The surface this binder covers is a methionine-rich patch of helices and loops, with charged side chains scattered across it and a little strand alongside. It belongs to an Alphaproteobacteria protein annotated as "RNA signal recognition particle 4.5S RNA". All structures and outcomes here are computed predictions, untested by experiment.

The target: MSYIDGFLLAVPNGNKEKYIESSKAFATYVKTHGALSVHEYWGDDVPDGKLTSFPMAVKLEPGETVVFSWIEWPDKATRDAGNKKMMEDPEMANMEMPFDGKRMMYGGFAKLIED

The starting 76-residue minibinder: GPPTPEDLAFARRFARRLKRAVRDYREAAAALEADPGSPDLARRFRRAEGNLYMQIPFYHMIKRMLPGVDLEELLR

Co-folded model of the target and the binder:
Amino acid sequence: MSYIDGFLLAVPNGNKEKYIESSKAFATYVKTHGALSVHEYWGDDVPDGKLTSFPMAVKLEPGETVVFSWIEWPDKATRDAGNKKMMEDPEMANMEMPFDGKRMMYGGFAKLIED
Amino acid sequence: GPPTPEDLAFARRFARRLKRAVRDYREAAAALEADPGSPDLARRFRRAEGNLYMQIPFYHMIKRMLPGVDLEELLR
């Protein structure tokens, strides 16, 4: 059953092109470990919220945009095995993060429906 | 259940890599502080910082995958 790693990021607007470049390299890389796809979306119409919001969740600062991102895996076992290999791969040290990694939100999600 | 020898070996390898990432981050920060105008040192610092914070999702994933492993102890 399909499984995703989901992310919310605060990306400085000036780093948008670097982020796209890094995302393409990362997408190629994770597919070598069994990921089906990588999806990256730049915040466009994202409410500020009152109780909570995407901007609040990542502590968005002026001049930054929320990015909503996920890696799709064929199942959780493939995702766990792929991540385990990536944890040990020296190539991970060469990947750039043109955003503040401390504010990154992340987690694993099981598919509920496909419609 | 108790961790297998393979689980412990994996967790120990990760702990060593995380400790190295912390050391590399600290060294890059110190080098940049000593020569703050250097574009090369700024790039080195950003790479070391990114590498360190990339490990944080993995750290939390290991704690959930291997709850019997005391990862904090291995990182001391």

The binder's first helix sets F10, R13 and R17 against the target's K84, M87 and E88. Its second helix covers more ground: M54, F58, M61 and I62 meet target methionines, while P57 and H60 lie against target Y106. Every substitution is in the binder, and each design is built on and compared with the running best.

## Design 1: F10A

Would F10A change how the binder holds the target?

Result: Yes, predicted binding is weaker. The phenylalanine rests against target K84, M87 and E88, and with alanine the binder cannot be placed reliably. A methyl group is probably too small to cover the methionine and the carbon stems of its charged neighbours.

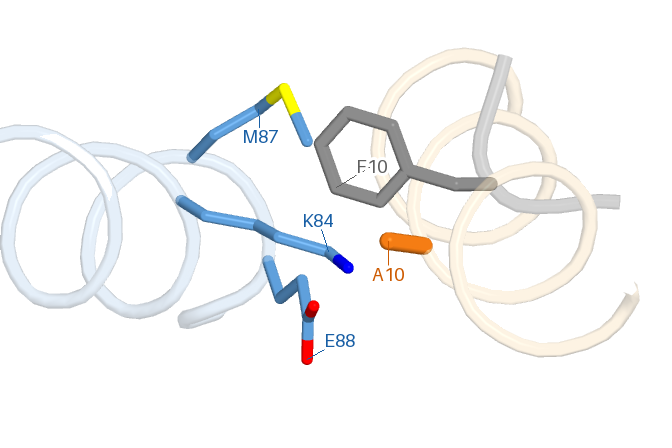
F10A beside target K84, M87 and E88, with the old side chain gray, the new one orange and target residues blue. Here and below, any dashes link polar atoms that lie close in one sampled model; some don't hold up in repeat predictions, and the text doesn't count them.

## Design 2: R17Q

Is R17Q affinity-enhancing, affinity-reducing or affinity-neutral?

Result: Affinity-neutral in the prediction, so it is not kept. Glutamine gives up arginine's packing against target E88 but preserves the hydrogen bond to the target's M87 backbone. A positive charge seems dispensable here.

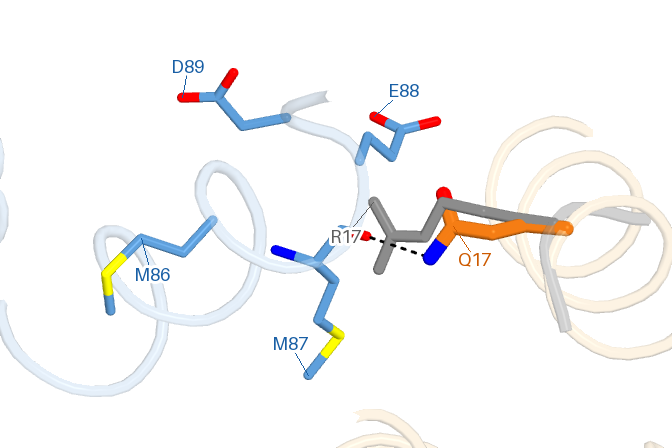
R17Q near target M87 and E88.

## Design 3: R13W, R47L, N51M, F58W

Would you expect R13W, R47L, N51M and F58W together to destabilise the complex?

Result: Yes, it is predicted to be much less stable. Beforehand, R13 forms a salt bridge with target E88, N51 touches target A93, F58 sits on target M87 and M92, and R47 has no steady partner. The variant has no dependable binding position. Losing the salt bridge may matter, but no single substitution can be blamed.

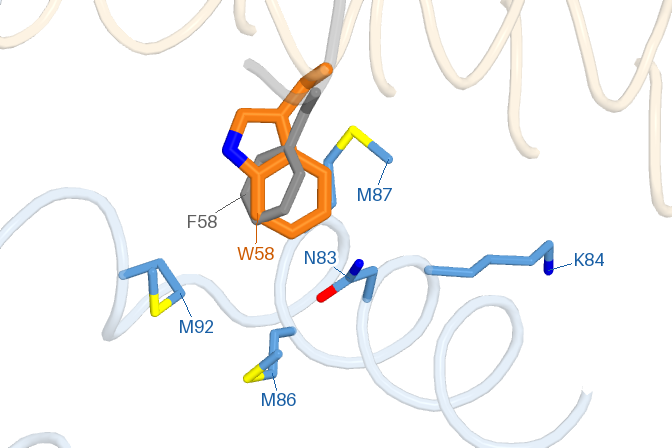
F58W among target N83, M86, M87 and M92.

## Design 4: F10Y, R47K, M61G, R64I

Would F10Y, R47K, M61G and R64I help or hurt the interaction?

Result: They hurt predicted binding badly, leaving the binder's placement uncertain. R64I removes a positive charge near target R79, which sounds useful. However, M61G deletes a side chain lying against target R79, N83 and M87, and glycine tends to loosen helices. F10Y also adds a hydroxyl to an interface ring, and these effects cannot be separated.

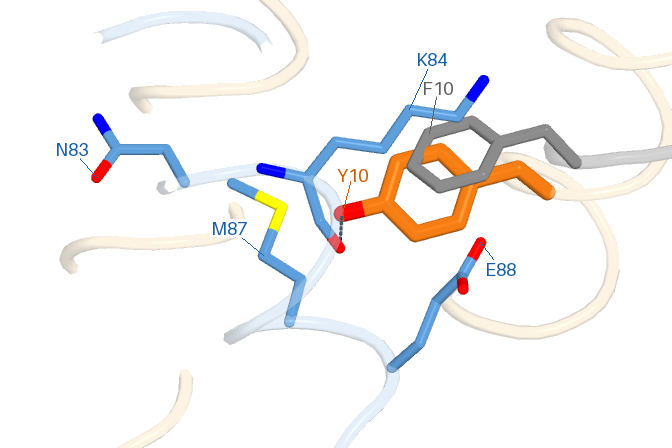
F10Y beside target K84, M87 and E88.

## Design 5: R17Y

Which word fits the R17Y variant's binding: stronger or weaker?

Result: Weaker, as modelled. Arginine reaches the backbone of target M87 and leans on E88, whereas the tyrosine variant finds no convincing fit. Since glutamine is tolerated, this site may prefer a flexible polar side chain to a rigid ring.

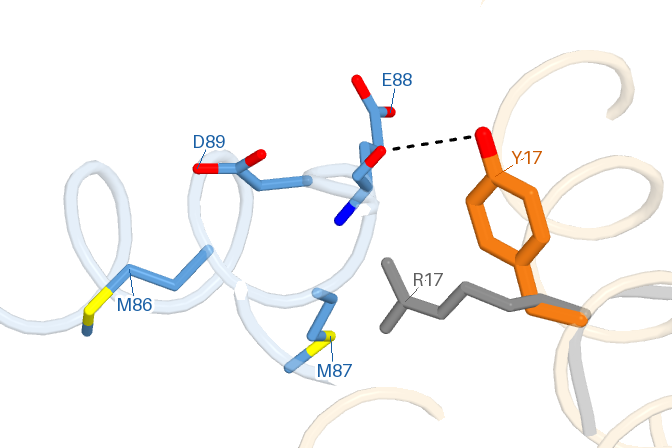
R17Y near target M87 and E88.

## Design 6: P57A

Would P57A make the binder bind any differently from the running best?

Result: Yes, far more strongly in the prediction, and it becomes the running best. Proline touches target M104 and Y106. Alanine keeps only Y106, and binder M54 loses its contact with target M97, so the contacts do not explain the gain. The likely cause is the backbone: proline lacks the amide hydrogen that a helix uses for hydrogen bonding, and alanine restores it.

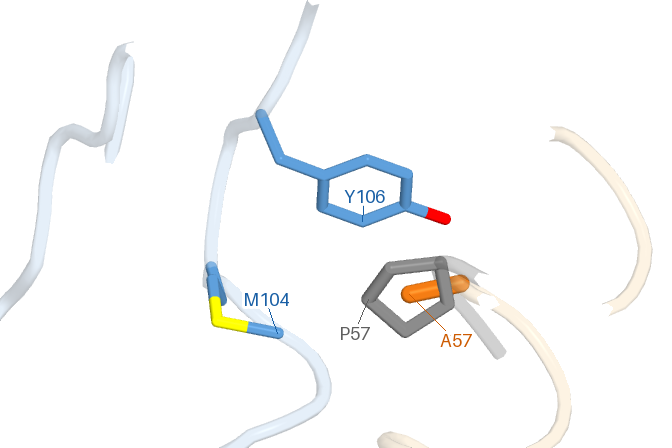
P57A against target M104 and Y106.

## Design 7: R47K

Does R47K enhance affinity, reduce it or leave it alone?

Result: Computed affinity is about the same, and arginine stays. In the running best, R47 hydrogen-bonds to target N94. Lysine keeps that bond and the charge, adding some packing on N94, so the two appear interchangeable.

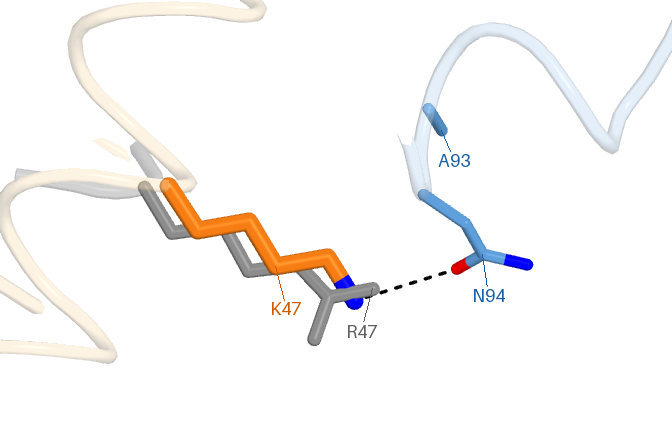
R47K next to target A93 and N94.

## Design 8: I62V

Would you expect I62V to destabilise the complex?

Result: No, the modelled complex is stabilised, and I62V is carried forward. Both side chains touch target M87, while a salt bridge between binder D7 and target K84 disappears. The smaller valine may let the helix settle more comfortably, though the contacts offer no clear explanation.

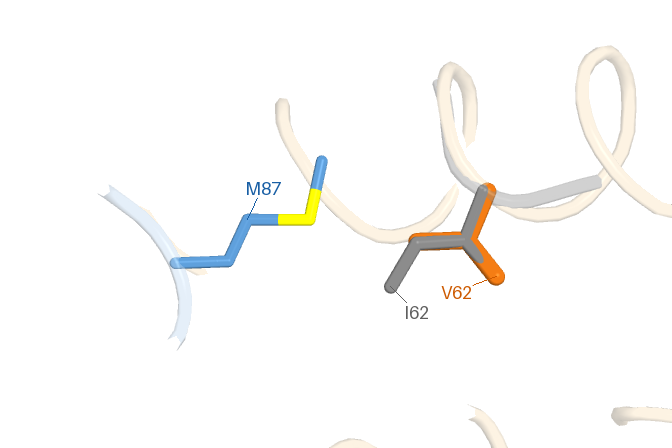
I62V beside target M87.

## Design 9: Q55Y

Would Q55Y help or hurt the interaction?

Result: Neither, really, according to the prediction, so it is set aside. Glutamine has no consistent target contact, while tyrosine hydrogen-bonds to the target's M87 backbone. Binder F14 also reaches that methionine, and binder R47 forms a salt bridge with target E96. Extra contacts do not guarantee a better design.

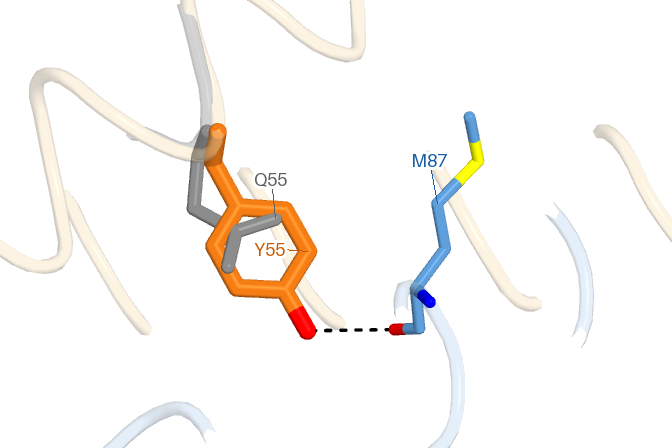
Q55Y near target M87.

## Design 10: M61A

Is the M61A variant's binding stronger or weaker?

Result: Predicted binding is far weaker. Methionine stretches across target R79, N83 and M87, but alanine only grazes M87 and Y106. Binder R17 also loses a salt bridge to target E88, and binder F58 and M65 lose contact with target M92 and D80, respectively. The long side chain seems to seat the wider interface.

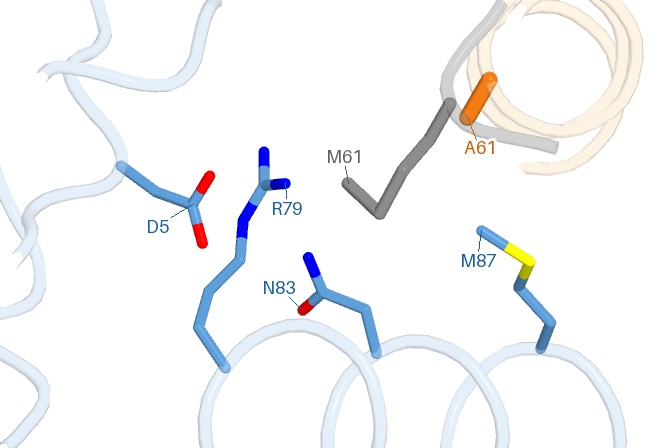
M61A among target R79, N83 and M87.

## Design 11: F10L, R13K, R47E, E49D

Would F10L, R13K, R47E and E49D together change the binding?

Result: Yes, it is predicted to be much weaker, with no well-defined arrangement of the complex. F10L removes the ring lying on target K84, M87 and E88, and R13K alters E88's salt-bridge partner. R47, whose charge is reversed, and E49 only brush the target beforehand. The first-helix changes are plausible causes, but neither is isolated.

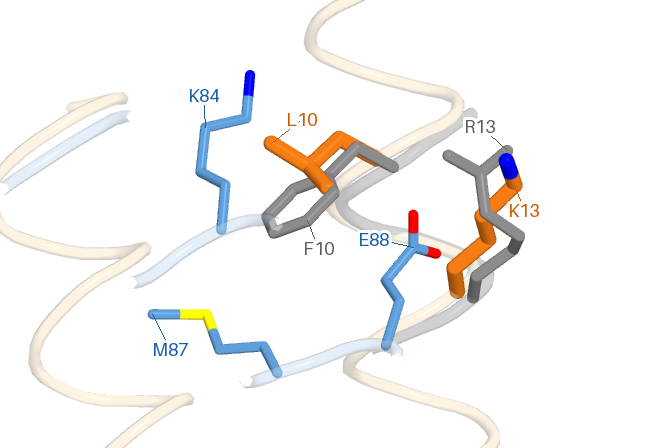
F10L and R13K, laid onto the earlier design's pose, beside target K84, M87 and E88.

## Design 12: A57I

How would you categorise A57I: affinity-enhancing, affinity-reducing or affinity-neutral?

Result: Sharply affinity-reducing, as computed. Isoleucine keeps target Y106 and regains M104, while binder M54 recovers target M97 and binder R47 pairs with target E96. These gains do not account for the drop. Both proline and the β-branched isoleucine are bulkier than alanine and less favorable in a helix, which may be why both fare worse.

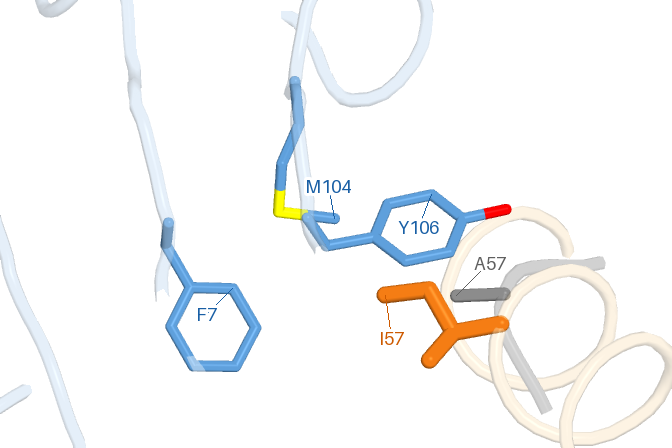
A57I near target F7, M104 and Y106.

## Design 13: M54S

Would you expect M54S to destabilise the complex?

Result: Yes, predicted stability falls steeply. Methionine lies against target M92, whereas serine merely skims target M97. Binder F58 picks up target M86, but binder M65 loses target K84, and binder E49 approaches the similarly charged target D100. A short polar group is probably a poor match for this greasy patch.

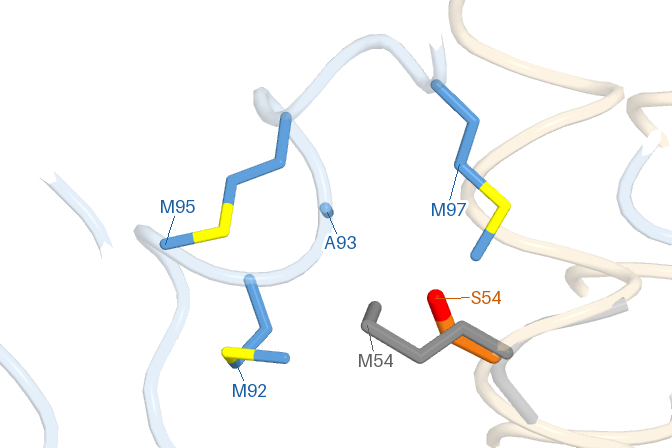
M54S among target M92, M95 and M97.

## Design 14: F58L

Would F58L help or hurt the interaction?

Result: It greatly hurts modelled binding. Phenylalanine spans target M87 and M92, and with leucine no reliable docking emerges. Methionines pack well on aromatic faces, so a smaller, branched hydrophobic group may be insufficient.

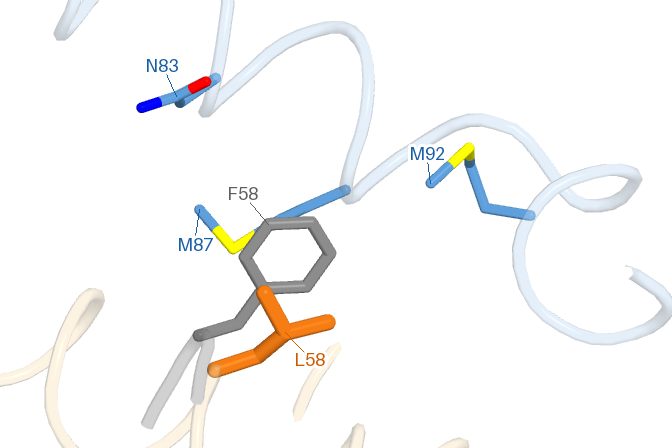
F58L beside target N83, M87 and M92.

## Design 15: Q55Y, F58W, L66Y, E72D

With Q55Y, F58W, L66Y and E72D combined, is binding stronger or weaker?

Result: Stronger in the prediction, and all four join the running best. Tryptophan keeps phenylalanine's contacts with target M87 and M92, adds M86 and hydrogen-bonds to N83. The tyrosines engage from previously idle positions: Y55 hydrogen-bonds to the target's M87 backbone, and Y66, in a loop, to target K84. Position 72 has no steady target contact either way.

Elsewhere, binder F14 gains target M87 and R47 pairs with target E96, while R17 loses its bond to the target's M87 backbone and E49 nears target D100. The larger ring is an appealing explanation, since Q55Y alone is neutral, but the credit belongs to the group. F58W also appears in design 3, so a poor combination need not rule out each of its members.

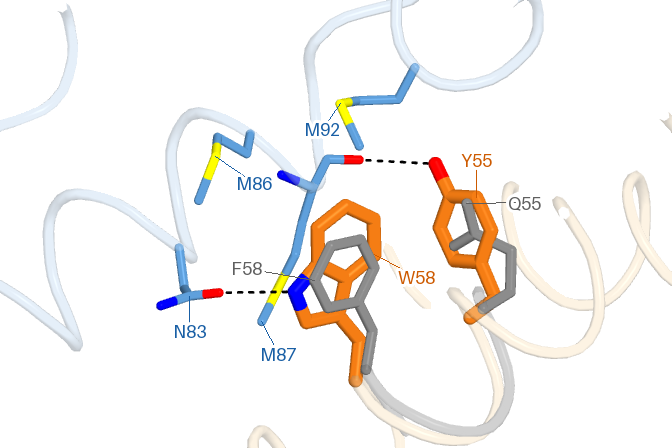
F58W and Q55Y with target N83, M86, M87 and M92.

## Design 16: M65K

Would M65K leave the binder binding any differently?

Result: Yes, far more weakly by prediction. Methionine rests along target D80 and K84, and lysine trades that packing for a salt bridge to D80. Binder R47 gains target M95, but H60 loses target Y106 and Y66 loses its bond to target K84. An exposed salt bridge may not repay the lost packing, especially with the target's positive K84 nearby.

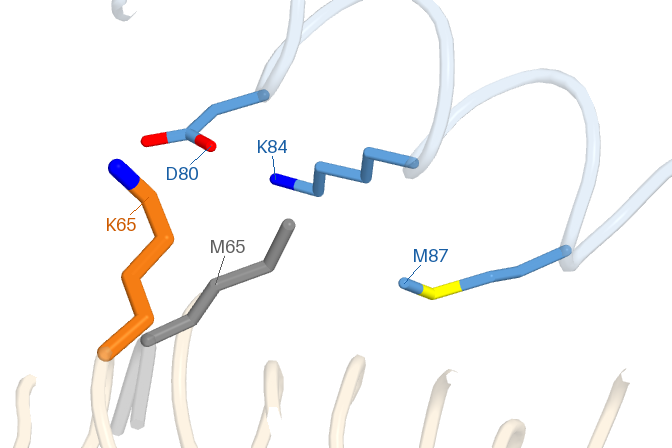
M65K near target D80, K84 and M87.

## What this target wants

The best overall is design 15, which carries Q55Y, P57A, F58W, I62V, L66Y and E72D. It is predicted to bind far better than the start, with a confidently modelled interface.

Its sequence: GPPTPEDLAFARRFARRLKRAVRDYREAAAALEADPGSPDLARRFRRAEGNLYMYIAWYHMVKRMYPGVDLDELLR

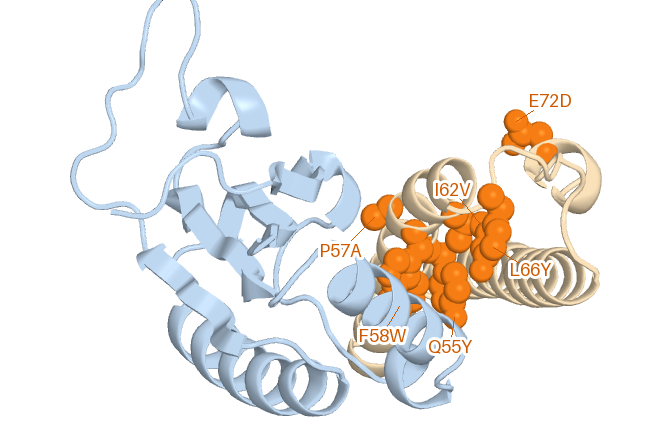
The final complex, with the target pale blue, the binder pale orange and side chains that differ from the start as orange spheres.

The predictions favor generous nonpolar cover for the target's M87 and M92: aromatic rings at binder positions 10 and 58, and long methionines at 54 and 61. Methionine also suits position 65, even though its target neighbours are charged. Smaller side chains are preferred in two places, with helix-friendly alanine at 57 against target Y106 and valine at 62 against target M87.

Around this core, the best model has salt bridges from binder R13 and R47 to target E88 and E96, plus hydrogen bonds from binder Y55, W58 and Y66, though none is shown to help on its own. Position 17 suits a flexible hydrogen-bond donor such as arginine or glutamine.

The predictions argue against shrinking binder positions 10, 54, 58 or 61, putting tyrosine at 17, using proline or isoleucine at 57, or exchanging the packing at 65 for a lysine's charge.